A binder for this face of the sulfurtransferase TusA has to deal with mixed chemistry. Exposed strands offer backbone hydrogen bonds, while nonpolar side chains lie among glutamates and arginines that are costly to bury without a partner. The binder here was a nanobody (VHH), with both chains numbered sequentially. All structures and binding effects were computed, and none was measured.

Target sequence: MLSPVTIAKEIDARGSFCPGPLMELIRTVRSAAVGDVIAVLSSDPGSVKDIPAWVAKANHELVALEDVGGDAKRFIVRKTH

Starting nanobody: EVQLVESGGGLVQAGGSLRLSCAASGFDVSYYSMTWYRQAPGKEREWVAAILPGGLTTYADSVKGRFTISRDNSKNTVYLQMNSLKPEDTAVYYCNVLIEISGRILAEYWGQGTQVTVSS

Computed backbone of the complex, before any changes:
Amino acid sequence: MLSPVTIAKEIDARGSFCPGPLMELIRTVRSAAVGDVIAVLSSDPGSVKDIPAWVAKANHELVALEDVGGDAKRFIVRKTH
Amino acid sequence: EVQLVESGGGLVQAGGSLRLSCAASGFDVSYYSMTWYRQAPGKEREWVAAILPGGLTTYADSVKGRFTISRDNSKNTVYLQMNSLKPEDTAVYYCNVLIEISGRILAEYWGQGTQVTVSS
């Protein structure tokens, strides 16, 4: 059964350096409702390591990690608690 | 039609092992993050582990080192190998996927769940 979920916020952090994209994600997750899905775009290679690490440590869900061109990646995260 | 069917749950003594399976149909498990959640009676549903399309795995701190998520693309199936089981691992375990429909909308699918009971 299809249950639609809308991405509550998409953060464009391309052009920011580590830990900038992670810090934007953390701030956004803190203000989000439980169950919200948040996307962040980053072109910094450090984000490939620090965003998944933080999401796992915080016990949130890393829904997707997508290549979006220009060496940028899109991280989709769900706040679980 | 998208379906997720969990199996492999059961009763096991503390320290034991179980392997859960999530058989998927209607989509290719290699293209999406596949996630295990669990829910104990009277508690909120808890994220457990995920495997991303590229094979990256992530785990909740409470299961790290004891549980391993894996994928067999030829069977379109995701597994959760659970070792060193503890009574606090007792829960219904659910398989979950979020499939992107558009740039801002995801379709969410859950399996029916499989019961894991760990006795002391």

In the starting model, CDR3 ran along the target's N-terminal strand, with binder Glu108, Leu106 and Arg104 making backbone hydrogen bonds to target Ser3, Val5 and Ile7, respectively. CDR1, CDR2 and the framework covered the region around target Glu61. Each trial mutated the baseline, meaning the best nanobody so far.

## Trial 1

The Ser33Pro + Asn96Asp + Leu106Asp variant was predicted to bind far less avidly than the baseline. No reliable complex emerged. Binder Ser33 in CDR1 had hydrogen-bonded to the backbone of target Val63, and Asn96 in CDR3 to target Arg78. Proline cannot donate such a bond, and Asp106 put a charge beside the nonpolar target Val5, so either may have contributed.

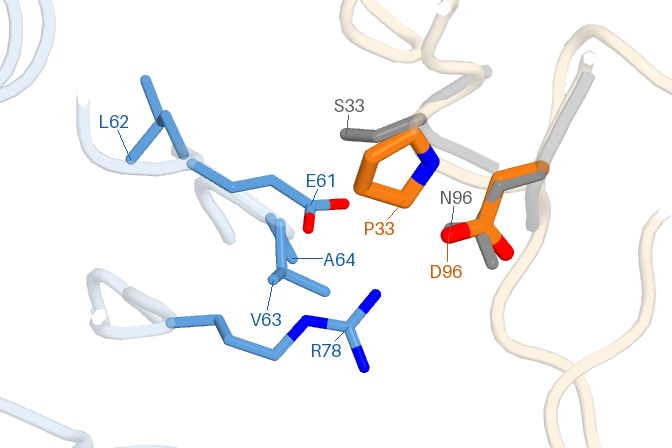
Ser33Pro and Asn96Asp laid onto the earlier pose near target Glu61, Val63 and Arg78, with old side chains gray, new ones orange and target residues blue. Here and below, any dashes link polar atoms that lie close in one sampled model; the text counts only contacts that most of the models share.

## Trial 2

Carrying Glu100Pro + Gly103Arg in CDR3, the binder was predicted to bind better than the baseline. Binder Glu100 had formed a salt bridge with target Arg74 but sat close to target Glu66, and proline removed both attraction and repulsion. Arg103 kept the backbone bond to target Arg74 and added a salt bridge to target Glu10. Better charge matching was a plausible cause, and both mutations were kept.

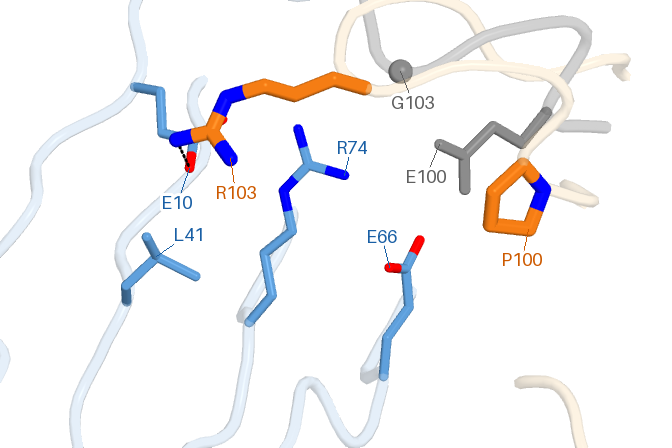
Gly103Arg and Glu100Pro with target Glu10, Glu66 and Arg74.

## Trial 3

Swapped into the baseline, Leu52Asp + Arg104Leu + Ile105Glu impaired predicted binding. In CDR2, Asp52 only grazed target Leu62, against which leucine had rested. Binder Leu104 retained the backbone pairing with target Ile7 but lost arginine's additional hydrogen bond, and Glu105 found no partner. The new carboxylates may have been poorly suited to these largely nonpolar surroundings.

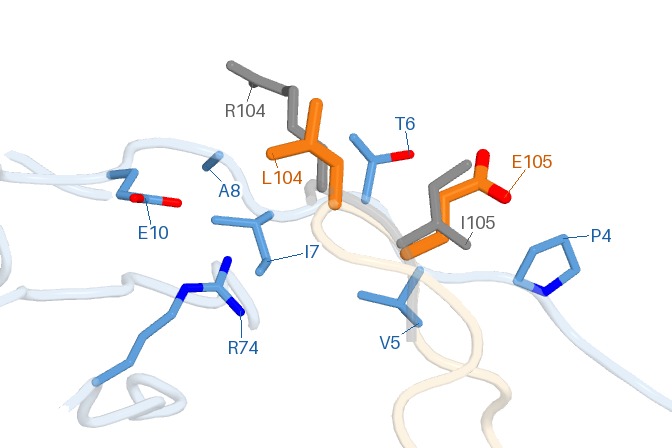
Arg104Leu and Ile105Glu beside target Val5, Thr6 and Ile7.

## Trial 4

The Ser33Arg + Ala50Leu + Pro53Asp variant was expected to bind far less avidly than the baseline. It could not be docked convincingly. Binder Ser33 had only brushed target Val63 and Ala64, and Ala50 and Pro53 in CDR2 had no steady contact. Lost contacts therefore explained little, although larger side chains may have crowded the interface.

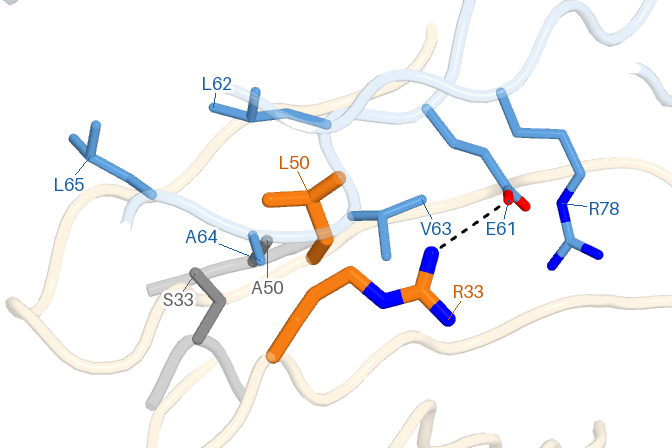
Ser33Arg and Ala50Leu near target Glu61, Val63 and Ala64.

## Trial 5

With Leu52Asn + Thr58Val + Arg104Leu, the binder was predicted to bind better than the baseline. Binder Asn52 traded contact with target Leu62 for Leu65 and a hydrogen bond to Asp67. Val58 settled against target Pro52 and Leu65, a nonpolar patch suited to a side chain without threonine's hydroxyl. Leu104 lay against target Ile7, and framework Arg45 gained a salt bridge to target Glu61.

All three mutations were carried forward. Arg104Leu had also appeared in trial 3, with the opposite outcome, so its own contribution remained unclear.

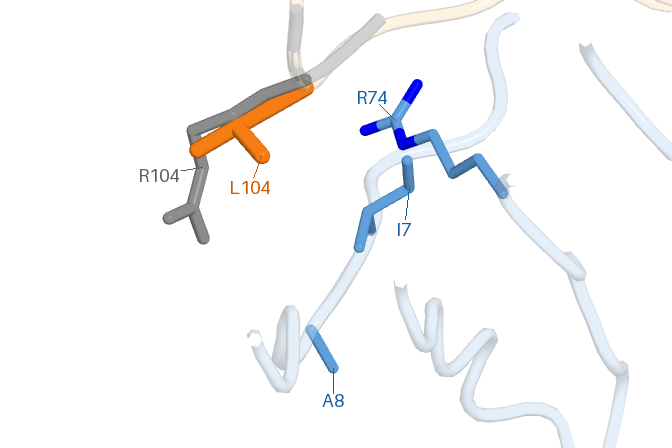
Arg104Leu with target Ile7, Ala8 and Arg74.

## Trial 6

Introducing Pro53Val + Leu56Ile + Ile105Thr weakened modelled binding relative to the baseline. The pose shifted. Binder Leu56 in CDR2 had lain against target Val48, Leu65 and Lys73, whereas Ile56 merely skimmed target Ala56, and Val53 made no steady contact. Thr105 met target Pro4 and Ser33 bonded to target Glu61, but these gains apparently did not offset the lost packing.

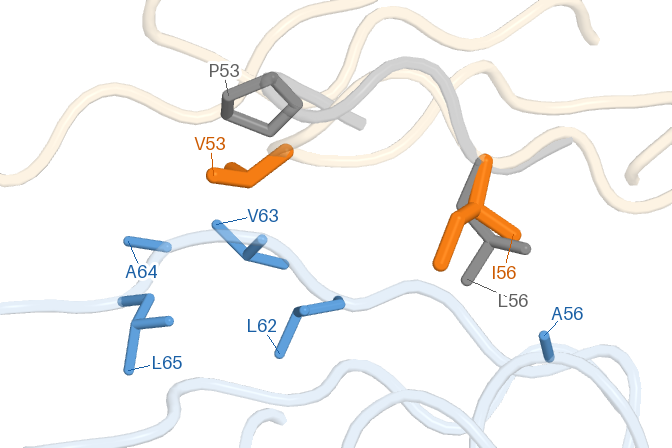
Leu56Ile and Pro53Val near target Ala56, Leu62 and Leu65, with the old binder laid onto the new pose.

## Trial 7

The Ser33Arg + Gly54Arg + Tyr109Phe variant was predicted to bind far less avidly than the baseline. Its placement was uncertain. Binder Ser33 had fitted against target Ala64 and Leu65, bonding to the latter's backbone. Gly54 had made a backbone bond to target Asp67, and Tyr109 had touched target Leu2. As in trial 4, arginine may have been too large for position 33.

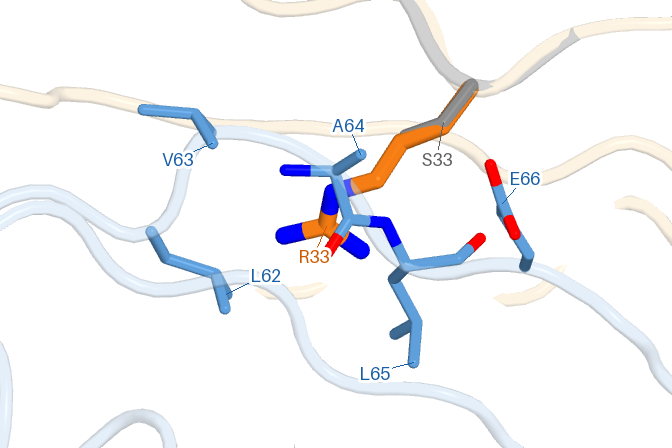
Ser33Arg laid onto the earlier pose near target Ala64 and Leu65.

## Trial 8

Carrying Ile105Val + Glu108Ile, the binder was computed to bind far worse than the baseline. No dependable pose was found. Binder Ile105 had hardly engaged the target, but Glu108 had paired with the backbone of target Ser3, touched Val5 and formed a salt bridge with Arg78. Isoleucine cannot make that salt bridge, which made it the likelier cause.

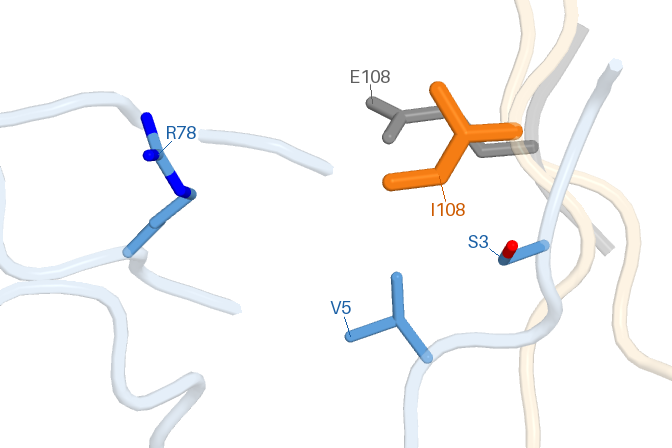
Glu108Ile with target Ser3, Val5 and Arg78.

## Trial 9

Placed in the baseline, Ser33Tyr + Leu104Met + Glu108Leu reduced predicted binding. Binder Tyr33 spread over target Val63 to Leu65 and bonded to the backbone of Leu62, while Met104 reproduced leucine's contacts. Leu108 still met target Ser3 and Val5, but the salt bridge to Arg78 was gone, again suggesting that the charge mattered. Binder Asn52 also lost contact with target Leu65.

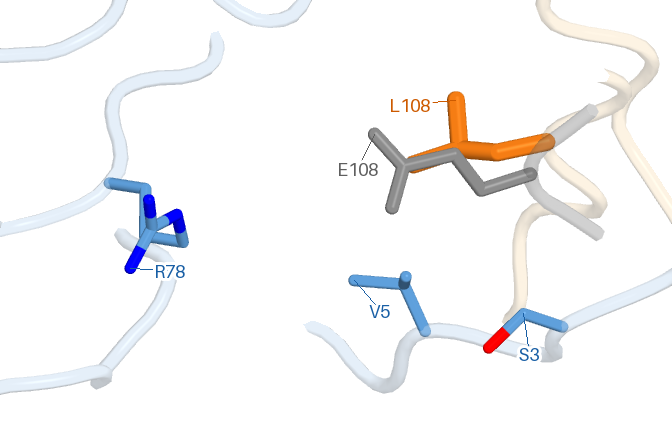
Glu108Leu with target Ser3, Val5 and Arg78.

## Trial 10

The Val58Lys + Leu98Gly + Ile105Val variant was expected to bind far less avidly than the baseline. The model gave no trustworthy complex. Lysine brought a charge to the position that had faced target Pro52 and Leu65, and glycine removed the CDR3 side chain covering target Val63. Either could have spoiled the nonpolar packing.

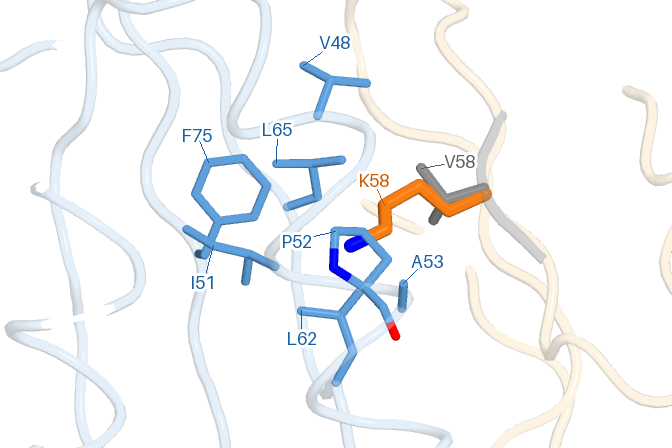
Val58Lys laid onto the earlier pose near target Pro52, Leu62 and Leu65.

## Trial 11

With Leu106Thr + Glu108Tyr, the binder was predicted to bind far worse than the baseline. Its orientation was unresolved. Binder Leu106 had reached target Ile7 and Ile76, which the shorter, more polar threonine would probably cover poorly. Tyr108 offered no negative charge to target Arg78.

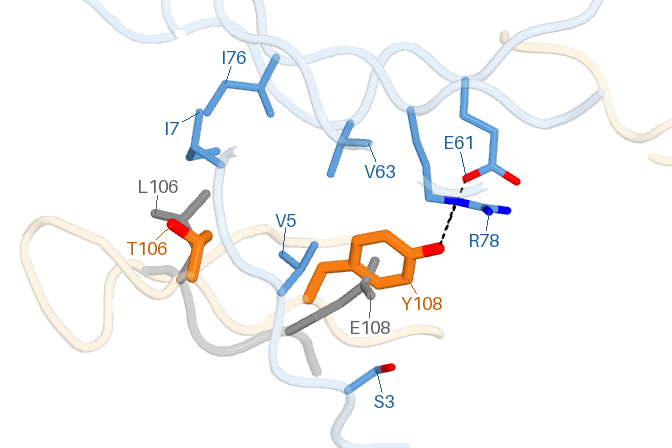
Glu108Tyr and Leu106Thr near target Val5, Ile7, Ile76 and Arg78.

## Trial 12

Swapped into the baseline, Leu104Tyr + Leu106Ile + Ala107Ser severely impaired predicted binding. No credible pose remained. Binder Leu104 and Leu106 had flanked target Ile7, and Ala107 had touched target Leu2. Isoleucine is as nonpolar as leucine but branches nearer the backbone, so shape may have mattered, though the bulkier Tyr104 or polar Ser107 could equally have been responsible.

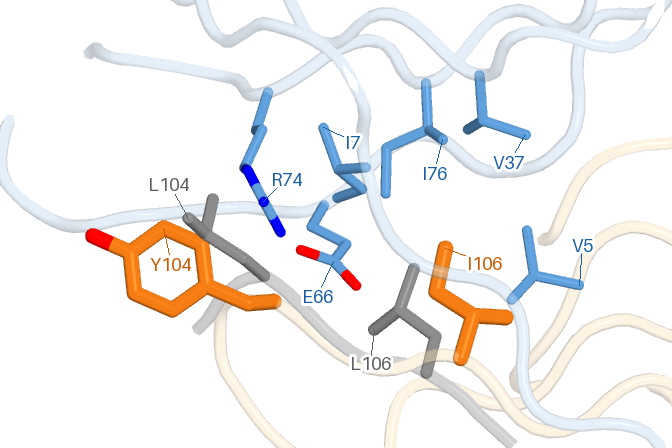
Leu106Ile and Leu104Tyr near target Val5, Ile7 and Ile76.

## Trial 13

The Ser33Gly + Leu106Asp + Glu108Asp variant was computed to bind far less avidly than the baseline. It did not settle into a reliable pose. Glycine removed the small side chain beside target Ala64 and Leu65, and Asp106 put a charge where leucine had met target Ile7 and Ile76. Asp108 kept its charge but may have been too short to reach target Arg78.

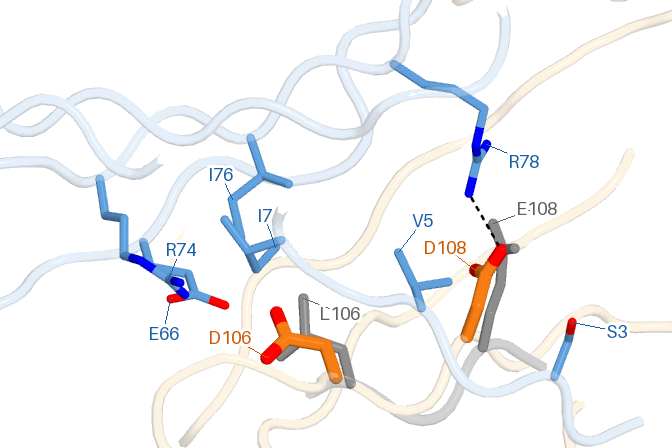
Leu106Asp and Glu108Asp near target Ile7, Ile76 and Arg78.

## Trial 14

Carrying Asp28Thr + Asn52Val + Leu106Phe, the binder was predicted to bind much like the baseline. Position 28 in CDR1 had no steady contact before or after. Binder Val52 stayed against target Leu65 but gave up the hydrogen bond to Asp67. Phe106 preserved leucine's contacts and also reached target Glu66, suggesting room for a ring. The baseline was retained.

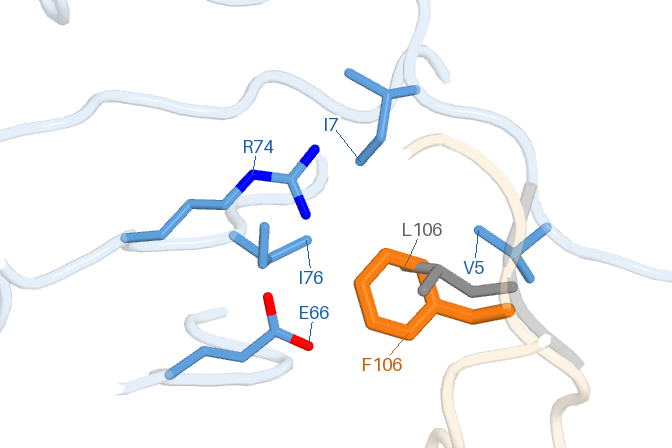
Leu106Phe with target Ile7, Glu66 and Ile76.

## Trial 15

Adding Ile105Leu + Leu106Trp + Tyr109Val to the baseline lowered modelled binding. Binder Leu105 remained peripheral, and Val109 still touched target Leu2. Trp106 held the backbone bond to target Val5 and contacted Ile7 and Glu66, but no longer met Ile76. The indole may have been too large to sit where leucine and phenylalanine had.

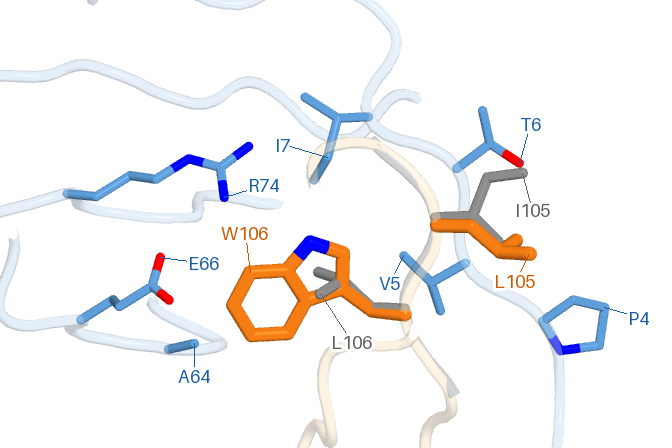
Leu106Trp and Ile105Leu near target Val5, Ile7 and Glu66.

## Trial 16

The Pro53Val + Gly54Leu + Pro100Leu variant was predicted to bind far more avidly than the baseline. The pose shifted. Binder Leu54 gave up glycine's backbone bond to target Asp67 and covered Pro52 and Leu62, while Val53 also met Leu62. Leu100 reached target Ile76, where proline had only grazed Glu66. Binder Ser33 moved to hydrogen-bond with target Glu61.

Burying nonpolar surface with both CDR2 and CDR3 probably drove the gain, and all three mutations were kept. Pro53Val had not helped enough to rescue trial 6, so any benefit may have depended on its neighbors.

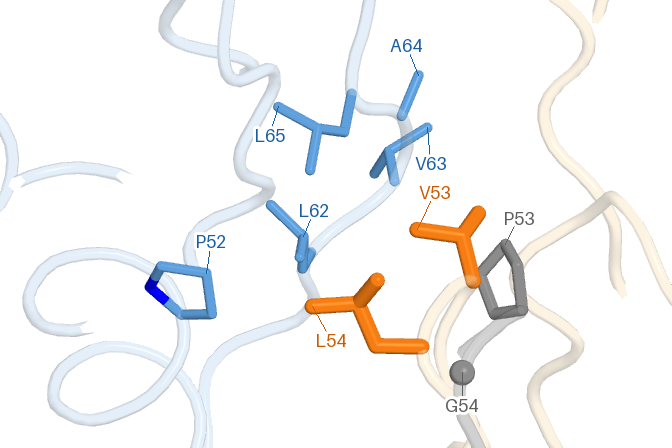
Pro53Val and Gly54Leu near target Pro52 and Leu62, with the old binder laid onto the new pose.

## Trial 17

With Leu56Ile + Arg103Trp + Leu104Ile, the binder was predicted to bind far worse than the baseline. Binder Trp103 spread across target Glu10, Leu41, Val68 and Arg74, but replaced the Glu10 salt bridge with a hydrogen bond. Ile56 stayed marginal, and Ile104 kept its backbone pairing. Elsewhere, binder Val53 lost contact with target Leu62. These losses may have contributed, but the contacts did not fully explain so large a drop.

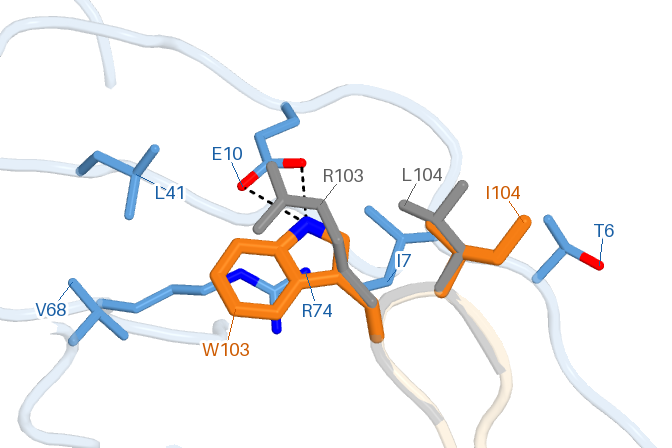
Arg103Trp and Leu104Ile near target Ile7, Glu10, Leu41 and Arg74.

## What the predictions favored

The best design came from trial 16 and was predicted to bind far better than the start, with a confidently modelled interface. Overall it carried Leu52Asn + Pro53Val + Gly54Leu + Thr58Val + Glu100Leu + Gly103Arg + Arg104Leu.

Final nanobody: EVQLVESGGGLVQAGGSLRLSCAASGFDVSYYSMTWYRQAPGKEREWVAAINVLGLTVYADSVKGRFTISRDNSKNTVYLQMNSLKPEDTAVYYCNVLILISRLILAEYWGQGTQVTVSS

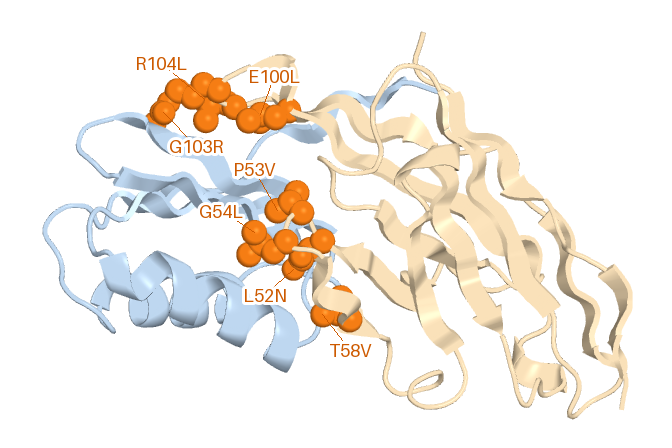
The final complex, with the target pale blue, the binder pale orange and side chains that differ from the start as orange spheres.

Mutations always came in groups, so preferences at single positions remained inferences. The predictions favored a CDR3 paired with the target's N-terminal strand through binder positions 104, 106 and 108, with a salt bridge at each end: binder Arg103 to target Glu10, and binder Glu108 to target Arg78. Position 106 suited leucine or phenylalanine beside target Ile7, and leucines at 98 and 100 covered target Val5, Val63 and Ile76.

In CDR2, the predictions favored aliphatic side chains at 53, 54 and 58 against target Pro52, Ala56 and Leu62. Small hydroxyl side chains, binder Ser33 and Thr35, satisfied target Glu61, while binder Tyr37 and Asn96 hydrogen-bonded to target Arg78.

The predictions argued against replacing binder Ser33 or Glu108, against short, β-branched or very large side chains at 106, and against new charges facing the target's nonpolar patches.